# Designing a nanobody against a bacterial ferredoxin

A surface that mixes acidic side chains with small nonpolar patches poses a double problem. Carboxylates give up their water reluctantly unless offered polar partners, while nonpolar groups need a close fit. This site on a bacterial ferredoxin presents both, across helices and loops, to a 123-residue nanobody.

Target sequence: MAAKATILPENVSGRFSVNSECIDCDLCRQEAPANFTREKMKGYSYVSKQPANEAEQEQCEAALQTCPVDAIAKG

Starting binder: QVQLQESGGGLVQPGGSLRLSCAASGDFSRMIRVGWYRQAPGHQRELVAVKIIKDRTVYTESVKGRFTISRDNARKMVYLQMNSLKPEDTAVYYCNARRRRYDYDYDDEYHYWGQGTQVTVSS

A model of the two together, with the target as the first chain:
Amino acid sequence: MAAKATILPENVSGRFSVNSECIDCDLCRQEAPANFTREKMKGYSYVSKQPANEAEQEQCEAALQTCPVDAIAKG
Amino acid sequence: QVQLQESGGGLVQPGGSLRLSCAASGDFSRMIRVGWYRQAPGHQRELVAVKIIKDRTVYTESVKGRFTISRDNARKMVYLQMNSLKPEDTAVYYCNARRRRYDYDYDDEYHYWGQGTQVTVSS
């Protein structure tokens, strides 16, 4: 069986999340720096703050759309 | 939607170079991300390089500094220049284009893939 991607534990609850397929490429942190943070011990990104306004929402959406491994989801 | 066709693969000695081309037909201008992925026998397909809107690029660590992705919208082409090739680069290379994903999309409906081109690096 193929291993399934799992939601990373540091994500705060809310619309956006990062899963275990993240490759630490930094695009999401560049696109939505207020919302994505790097877990430095394990080397991946997670959602540290859900978007608080329309601008942050658009930035998180752009991060989702451009992730090279499609590790960002929204619910 | 788009159709993608790769070319430029082949057999090359270590240290050599190849340039992969990906010709698109269809609505290429709507693609927000283009890229190259590769798969060696017995391995999962892995990212090689992507180019996204605003000229941002991402390379997997093992190819950084050796490979260059480029996109020509007028000719509907994506390229991968591969320099200093190593046996570890041996794989089938796939071109990928991705449009914006919408709520009604299932699975990979927003991804478009080519058929692949073989790159073999051997002495």

Residues are numbered sequentially along each chain, not by an antibody scheme. All structures and effects on binding here are computed predictions, not measurements.

At the start, binder I52, R56 and V58 surround target L27, while binder R33, Y37, L47 and V50 gather around target P68. From CDR3, binder R98, R100 and R101 reach target E61, Q65 and D70. Each step edits the best design so far and is compared with it.

## CDR2 and the edge of CDR3

The first step, I52→A in CDR2, is predicted to strengthen binding. Isoleucine touches target L27 and T66, whereas alanine keeps only L27. Elsewhere, binder R33 trades its salt bridge with target D70 for a hydrogen bond to the T66 backbone, binder L47 reaches target V69, and binder R100 pairs with target E58. The smaller side chain may let the surrounding surfaces settle together. A52 is carried forward.

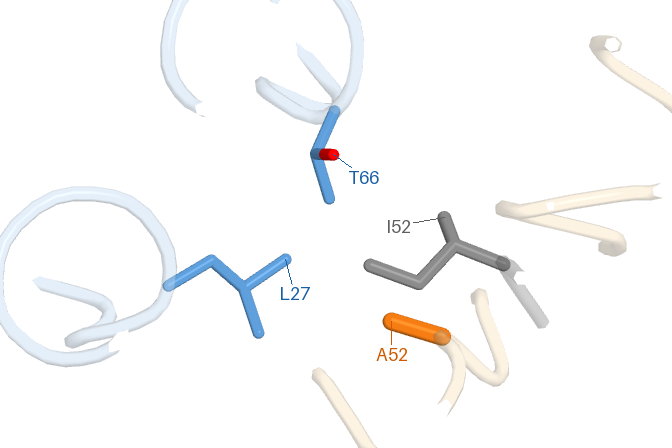
I52→A beside target L27 and T66, with the old side chain gray, the new one orange and target residues blue. Only one of the repeated predictions is pictured each time, with dashes for its possible hydrogen bonds; the text counts only contacts that most of the models share.

With D103→E in CDR3, predicted affinity is essentially unchanged. Aspartate has no lasting contact here. The longer glutamate forms salt bridges with target R15 and K74 but also approaches the like-charged E61, so attraction and repulsion may cancel. The edit is not kept.

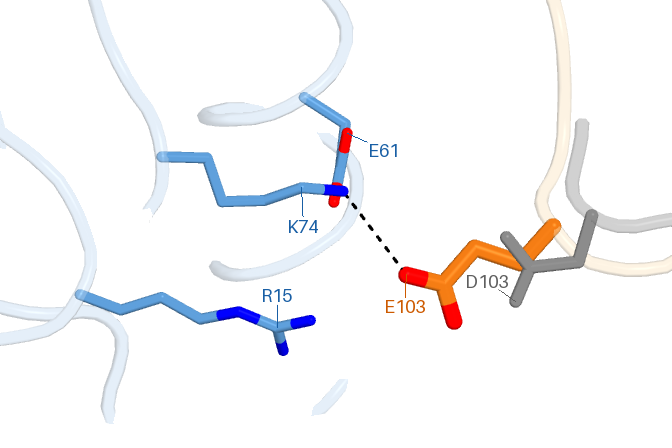
D103→E with target R15, E61 and K74.

## The Q65–P68 segment and the loops facing it

R33→M + V50→I + R98→K is predicted to weaken binding greatly. Beforehand, binder R33 in CDR1 hydrogen-bonds to the backbone of target T66 and C67, binder V50 in CDR2 rests against target P68, and binder R98 bonds to the target's Q65 backbone. Afterward, no reliable arrangement of the complex emerges. Losing the arginines' hydrogen bonds is a plausible cause, but the edits cannot be judged separately.

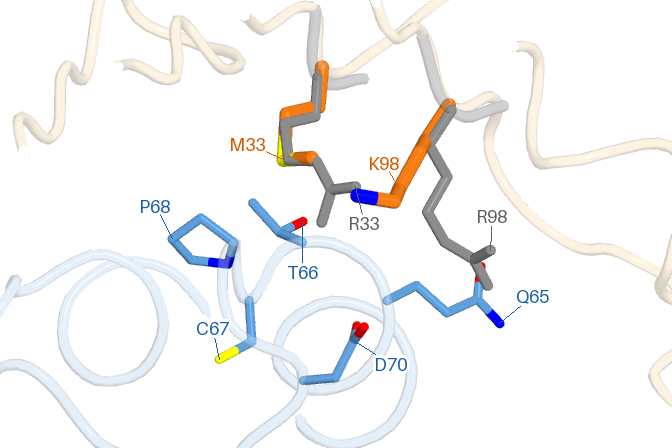
R33→M and R98→K near target Q65–P68 and D70, with the variant laid onto the earlier pose.

I32→L + R33→L + R98→K is expected to reduce affinity. The nanobody docks differently: its residue 32, in CDR1, leaves target Q65 and just grazes I23. Binder L33 lies against target I23 and P68, and binder K98 against target I23 and D24. These contacts apparently fail to replace the arginines' bonds to the backbone, though no single edit can be blamed.

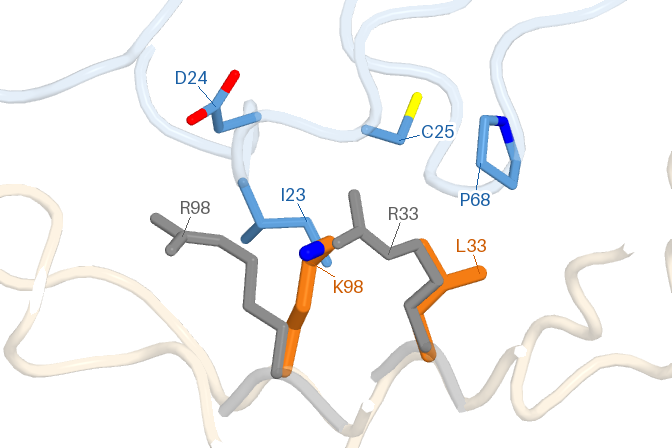
R33→L and R98→K near target I23, D24, C25 and P68, with the old binder laid onto the new pose.

Y102→D, in CDR3, is predicted to weaken binding sharply. Tyrosine only brushes target E58, yet with aspartate the complex has no dependable model. So faint a contact does not explain the loss; the ring may help shape the binder's loop.

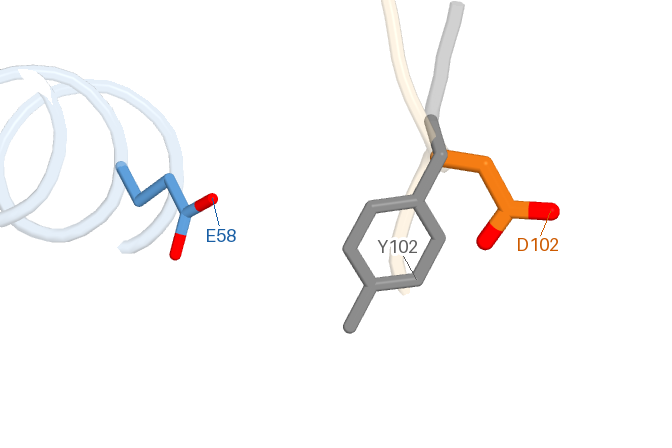
Y102→D near target E58.

For R33→S, the expected reduction in affinity is large, and the docking becomes uncertain. Arginine lies along target P68 while donating hydrogen bonds to the T66 and C67 backbone. Serine is probably too short for either job. This step shows that removing R33 is costly even when R98 remains.

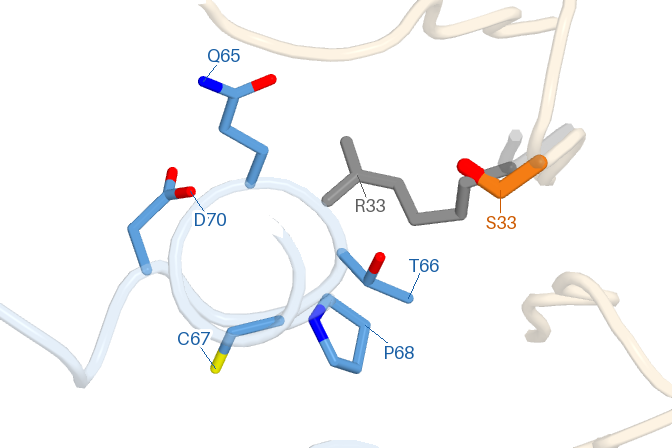
R33→S near target Q65–P68 and D70, with the variant laid onto the earlier pose.

R98→S is also predicted to weaken binding severely. Arginine rests against target Q65 and bonds to its backbone, while the serine variant finds no convincing placement. Exposed backbone carbonyls accept hydrogen bonds readily, and reaching this one seems to require a long donor.

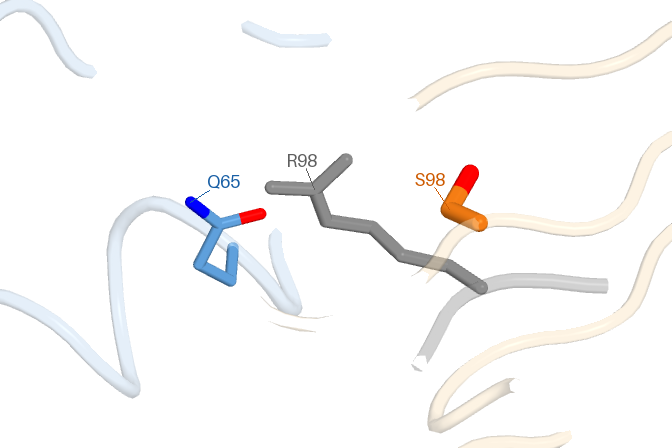
R98→S beside target Q65.

Y102→S is expected to reduce affinity greatly. Serine makes no lasting target contact, and the nearby binder R100 loses its salt bridge to target E58, its contact with E61 and its hydrogen bond to Q65. Because serine is neutral, added negative charge cannot be the whole problem at this position. Tyrosine may instead hold CDR3 in a shape that presents R100.

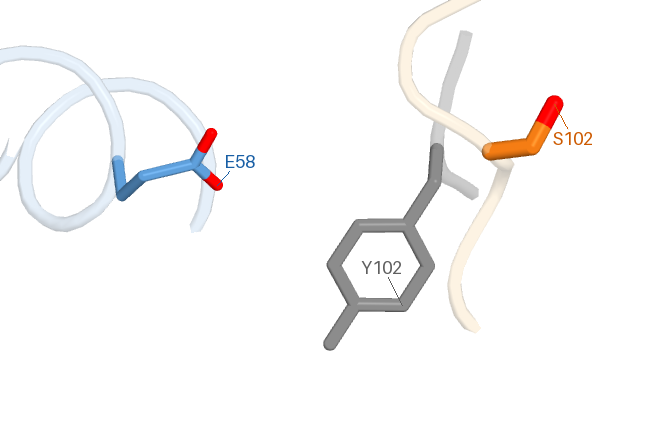
Y102→S near target E58.

## The L27 patch and the neighboring helix

A52→L is predicted to weaken binding. Leucine retains target L27 and adds T66, much as the original isoleucine does. However, binder R33 comes away from target P68, and binder R100 no longer lies against target Q65. Extra bulk here seems to cost fit elsewhere, so A52 stays.

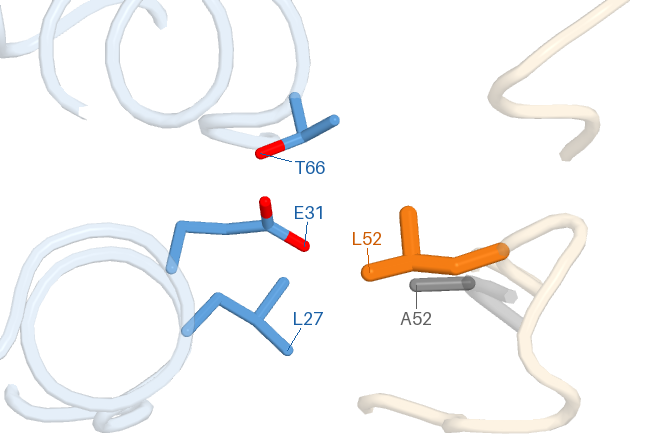
A52→L with target L27, E31 and T66.

Y102→N brings a steep drop in expected affinity. The tyrosine's marginal contact with target E58 gives way to a complex that cannot be modelled with confidence. Aspartate, serine and asparagine all lack the large aromatic ring, which supports, without proving, a structural role for it.

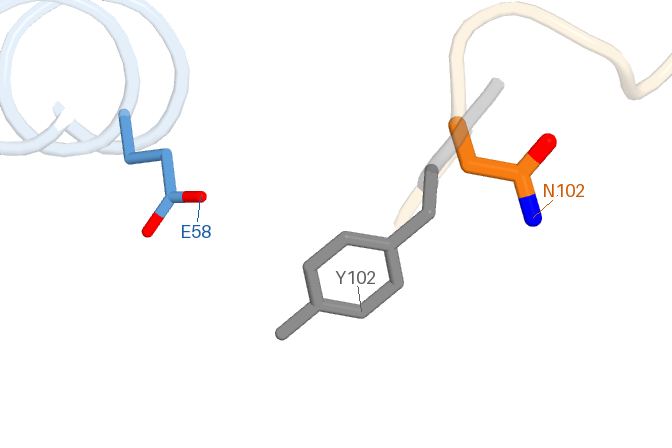
Y102→N near target E58.

R56→F + R98→G + R100→N is predicted to weaken binding greatly. It removes binder R56 of CDR2 from target L27 and Q30, binder R98 from target Q65, and binder R100 from the helix face spanning target E58 to Q65. No trustworthy docking remains. Losing R98 could be enough, given the serine result, so this says little about phenylalanine at 56.

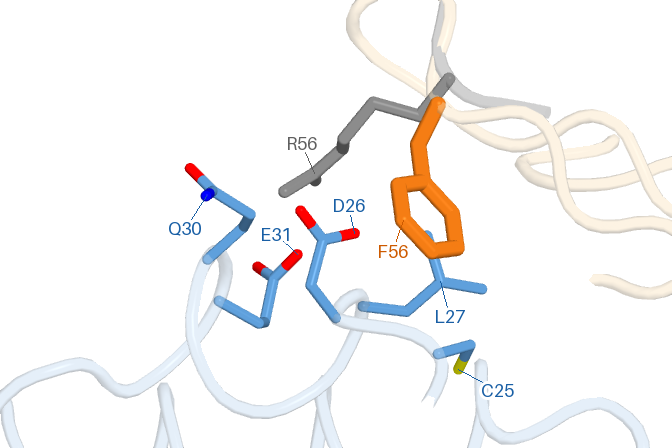
R56→F near target C25–L27, Q30 and E31, with the variant laid onto the earlier pose.

With A52→W, binding is predicted to weaken drastically. Alanine fits against target L27, but the tryptophan variant has no well-defined bound position. The indole probably overfills a space where even leucine and isoleucine fare worse than a methyl group.

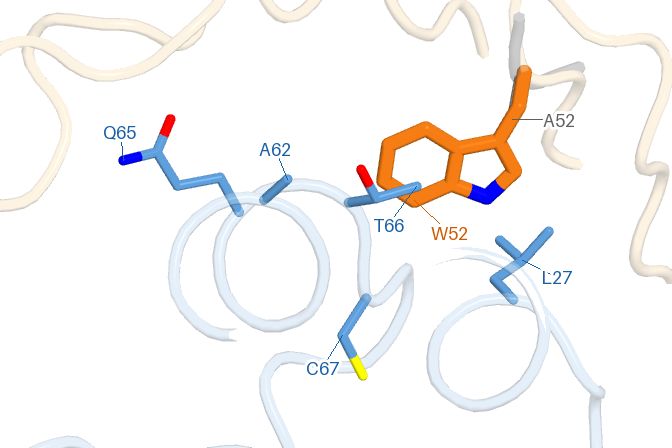
A52→W near target L27, A62 and Q65–C67, with the variant laid onto the earlier pose.

V58→R, in CDR2, is expected to reduce affinity sharply. Valine nestles against target C25 and L27, and with arginine the placement becomes unreliable. A long, charged side chain likely suits this nonpolar spot poorly, however acidic the target is overall.

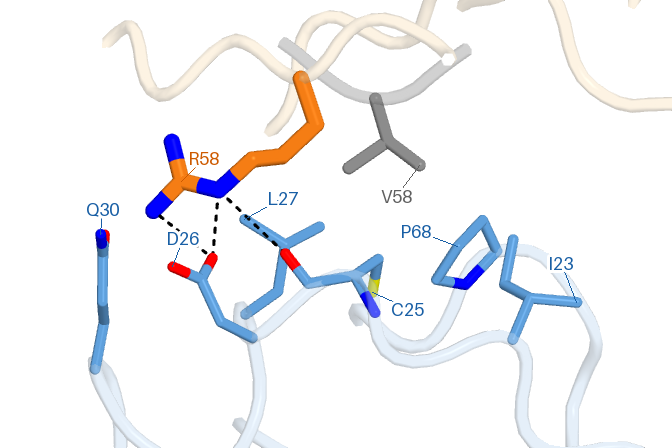
V58→R near target I23, C25–L27, Q30 and P68.

## The charged rim

H111→D, in CDR3, is predicted to strengthen binding. Histidine has no persistent target contact at this stage, and neither does aspartate. Binder R98, however, gains a salt bridge to target D70 while easing off Q65, and binder R33 loses its bond to the target's T66 backbone. The effect appears indirect, perhaps through the positioning of R98. D111 joins A52 in the best design so far.

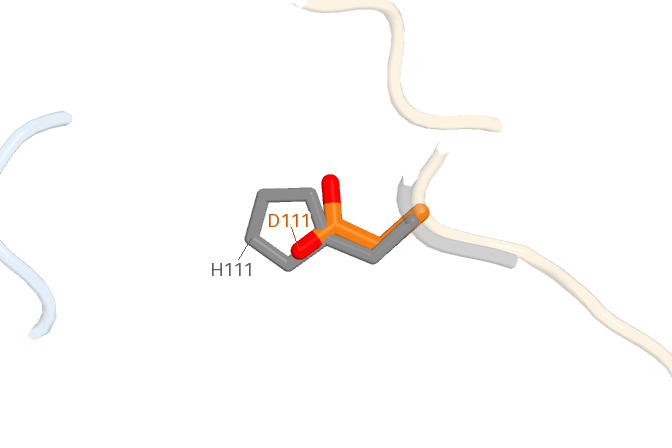
H111→D, with no target residue close enough to be drawn.

F28→I + I53→V + D103→E is expected to enhance affinity. Binder position 28, in CDR1, has no regular target contact with either residue. In CDR2, V53 touches target E31 more lightly than isoleucine does. Binder E103 grazes target R15, whereas D103 in this background sits near the like-charged E61; binder R100 also loses its hydrogen bond to target Q65. Relief of repulsion may help, but D103→E alone made no clear difference earlier, so the credit stays with the group. All three edits are carried forward.

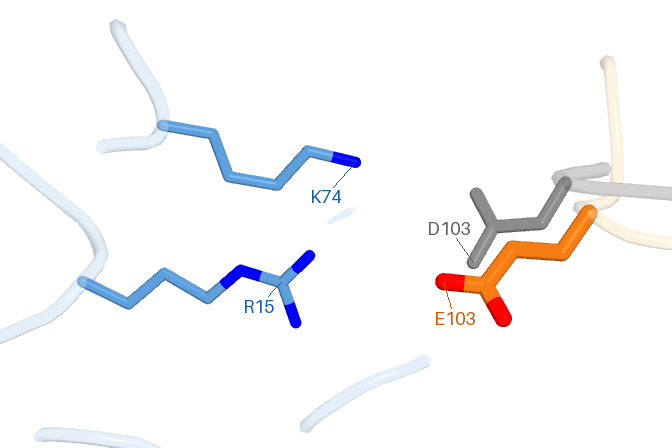
D103→E with target R15 and K74.

R100→K + E103→D + D111→H is predicted to weaken binding greatly. Binder R100 engages target E58 through both side chain and backbone and stretches along E61, A62 and Q65, whereas lysine merely skims Q65. Binder D103 again approaches target E61. Binder H111 stays out of contact, while binder R98 exchanges its salt bridge to target D70 for contact with Q65. Positive charge alone seems insufficient at 100, although the two reversions confound that reading.

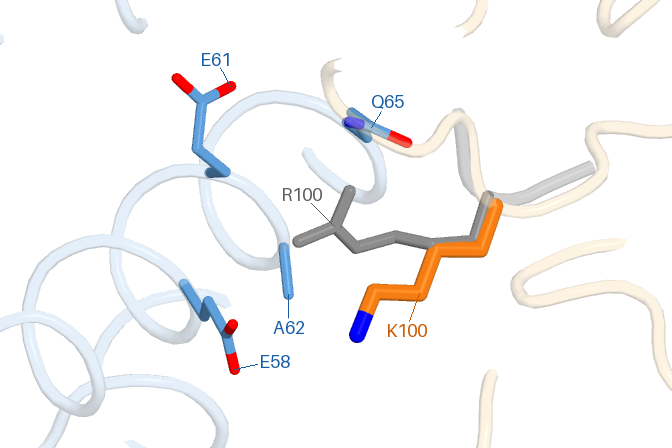
R100→K with target E58, E61, A62 and Q65.

A52→I + V53→H + R101→N is expected to reduce affinity. Binder I52 regains target T66, and binder H53 hydrogen-bonds to target E31. In CDR3, N101 preserves the bond to target Q65, which uses the binder's backbone. Binder V58 and R98 also add contacts with target P68 and Q65, respectively. These gains do not explain the outcome. Renewed bulk at 52 fits the earlier steps, but it is not isolated here.

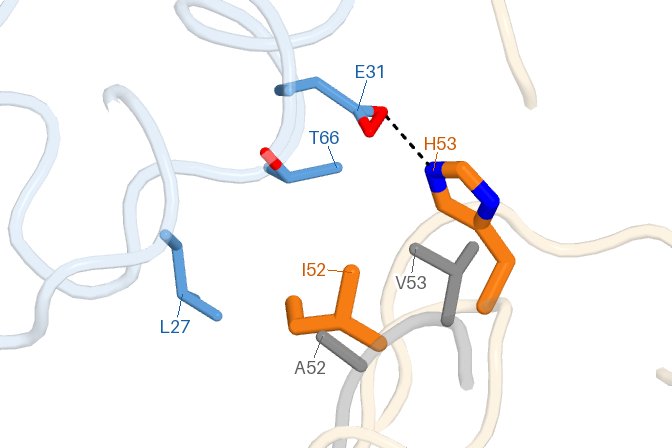
A52→I and V53→H with target L27, E31 and T66.

R30→N + V53→I + R100→P is predicted to weaken binding severely. Binder position 30, in CDR1, has no stable target contact before or after, and position 53 still only brushes target E31. Proline at 100 gives up target E58, E61 and A62, keeping a faint touch on Q65. It lacks arginine's charge and reach and also constrains the backbone, making it the likeliest cause among the three.

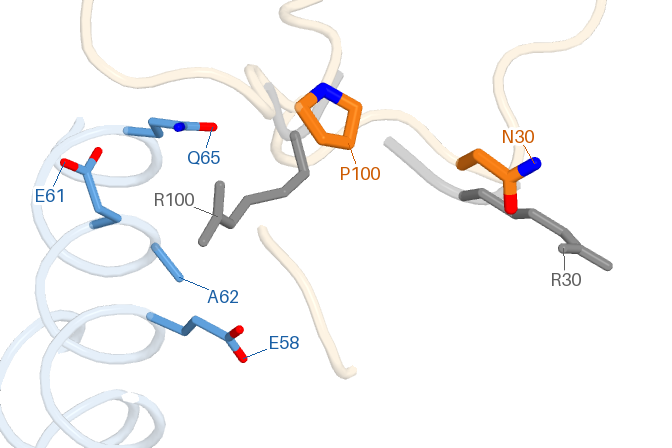
R100→P and R30→N, with target E58, E61, A62 and Q65.

## What this site asks of a binder

The best design overall carries F28→I + I52→A + I53→V + D103→E + H111→D. It is predicted to bind much more strongly than the starting nanobody, with a confidently modelled interface.

Final binder: QVQLQESGGGLVQPGGSLRLSCAASGDISRMIRVGWYRQAPGHQRELVAVKAVKDRTVYTESVKGRFTISRDNARKMVYLQMNSLKPEDTAVYYCNARRRRYEYDYDDEYDYWGQGTQVTVSS

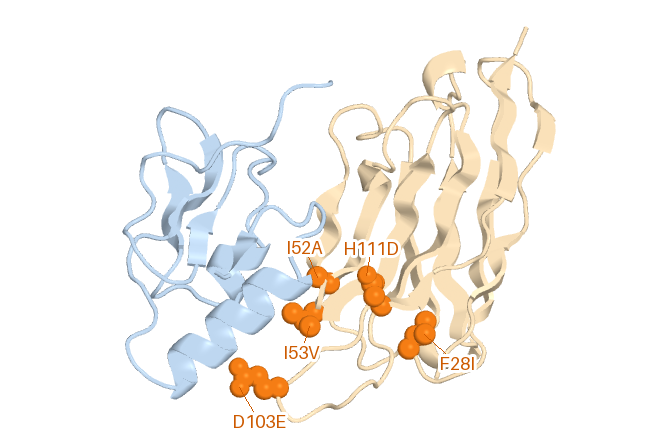
The final complex, with the target pale blue, the binder pale orange and side chains that differ from the start as orange spheres.

The predictions favor long hydrogen-bond donors facing the target's exposed backbone and acidic groups. Binder R33 and R98 reach the backbone of target C67 and Q65, respectively, and both pair with D70. Binder R100 spans the helix from target E58 to Q65, although it is only ever replaced alongside other edits.

At the nonpolar patches, the predictions favor compact side chains: binder A52 against target L27, and binder V58 against target C25 and L27. Binder Y37, L47 and V50 enclose target P68, though none is tested alone. At the periphery, the favored binder residues are tyrosine at 102 and aspartate at 111, both apparently acting indirectly.

The changes to avoid are shortening the arginines at binder 33 and 98, adding bulk at 52, putting a long charged side chain at 58, and replacing the ring at 102 with a small polar group.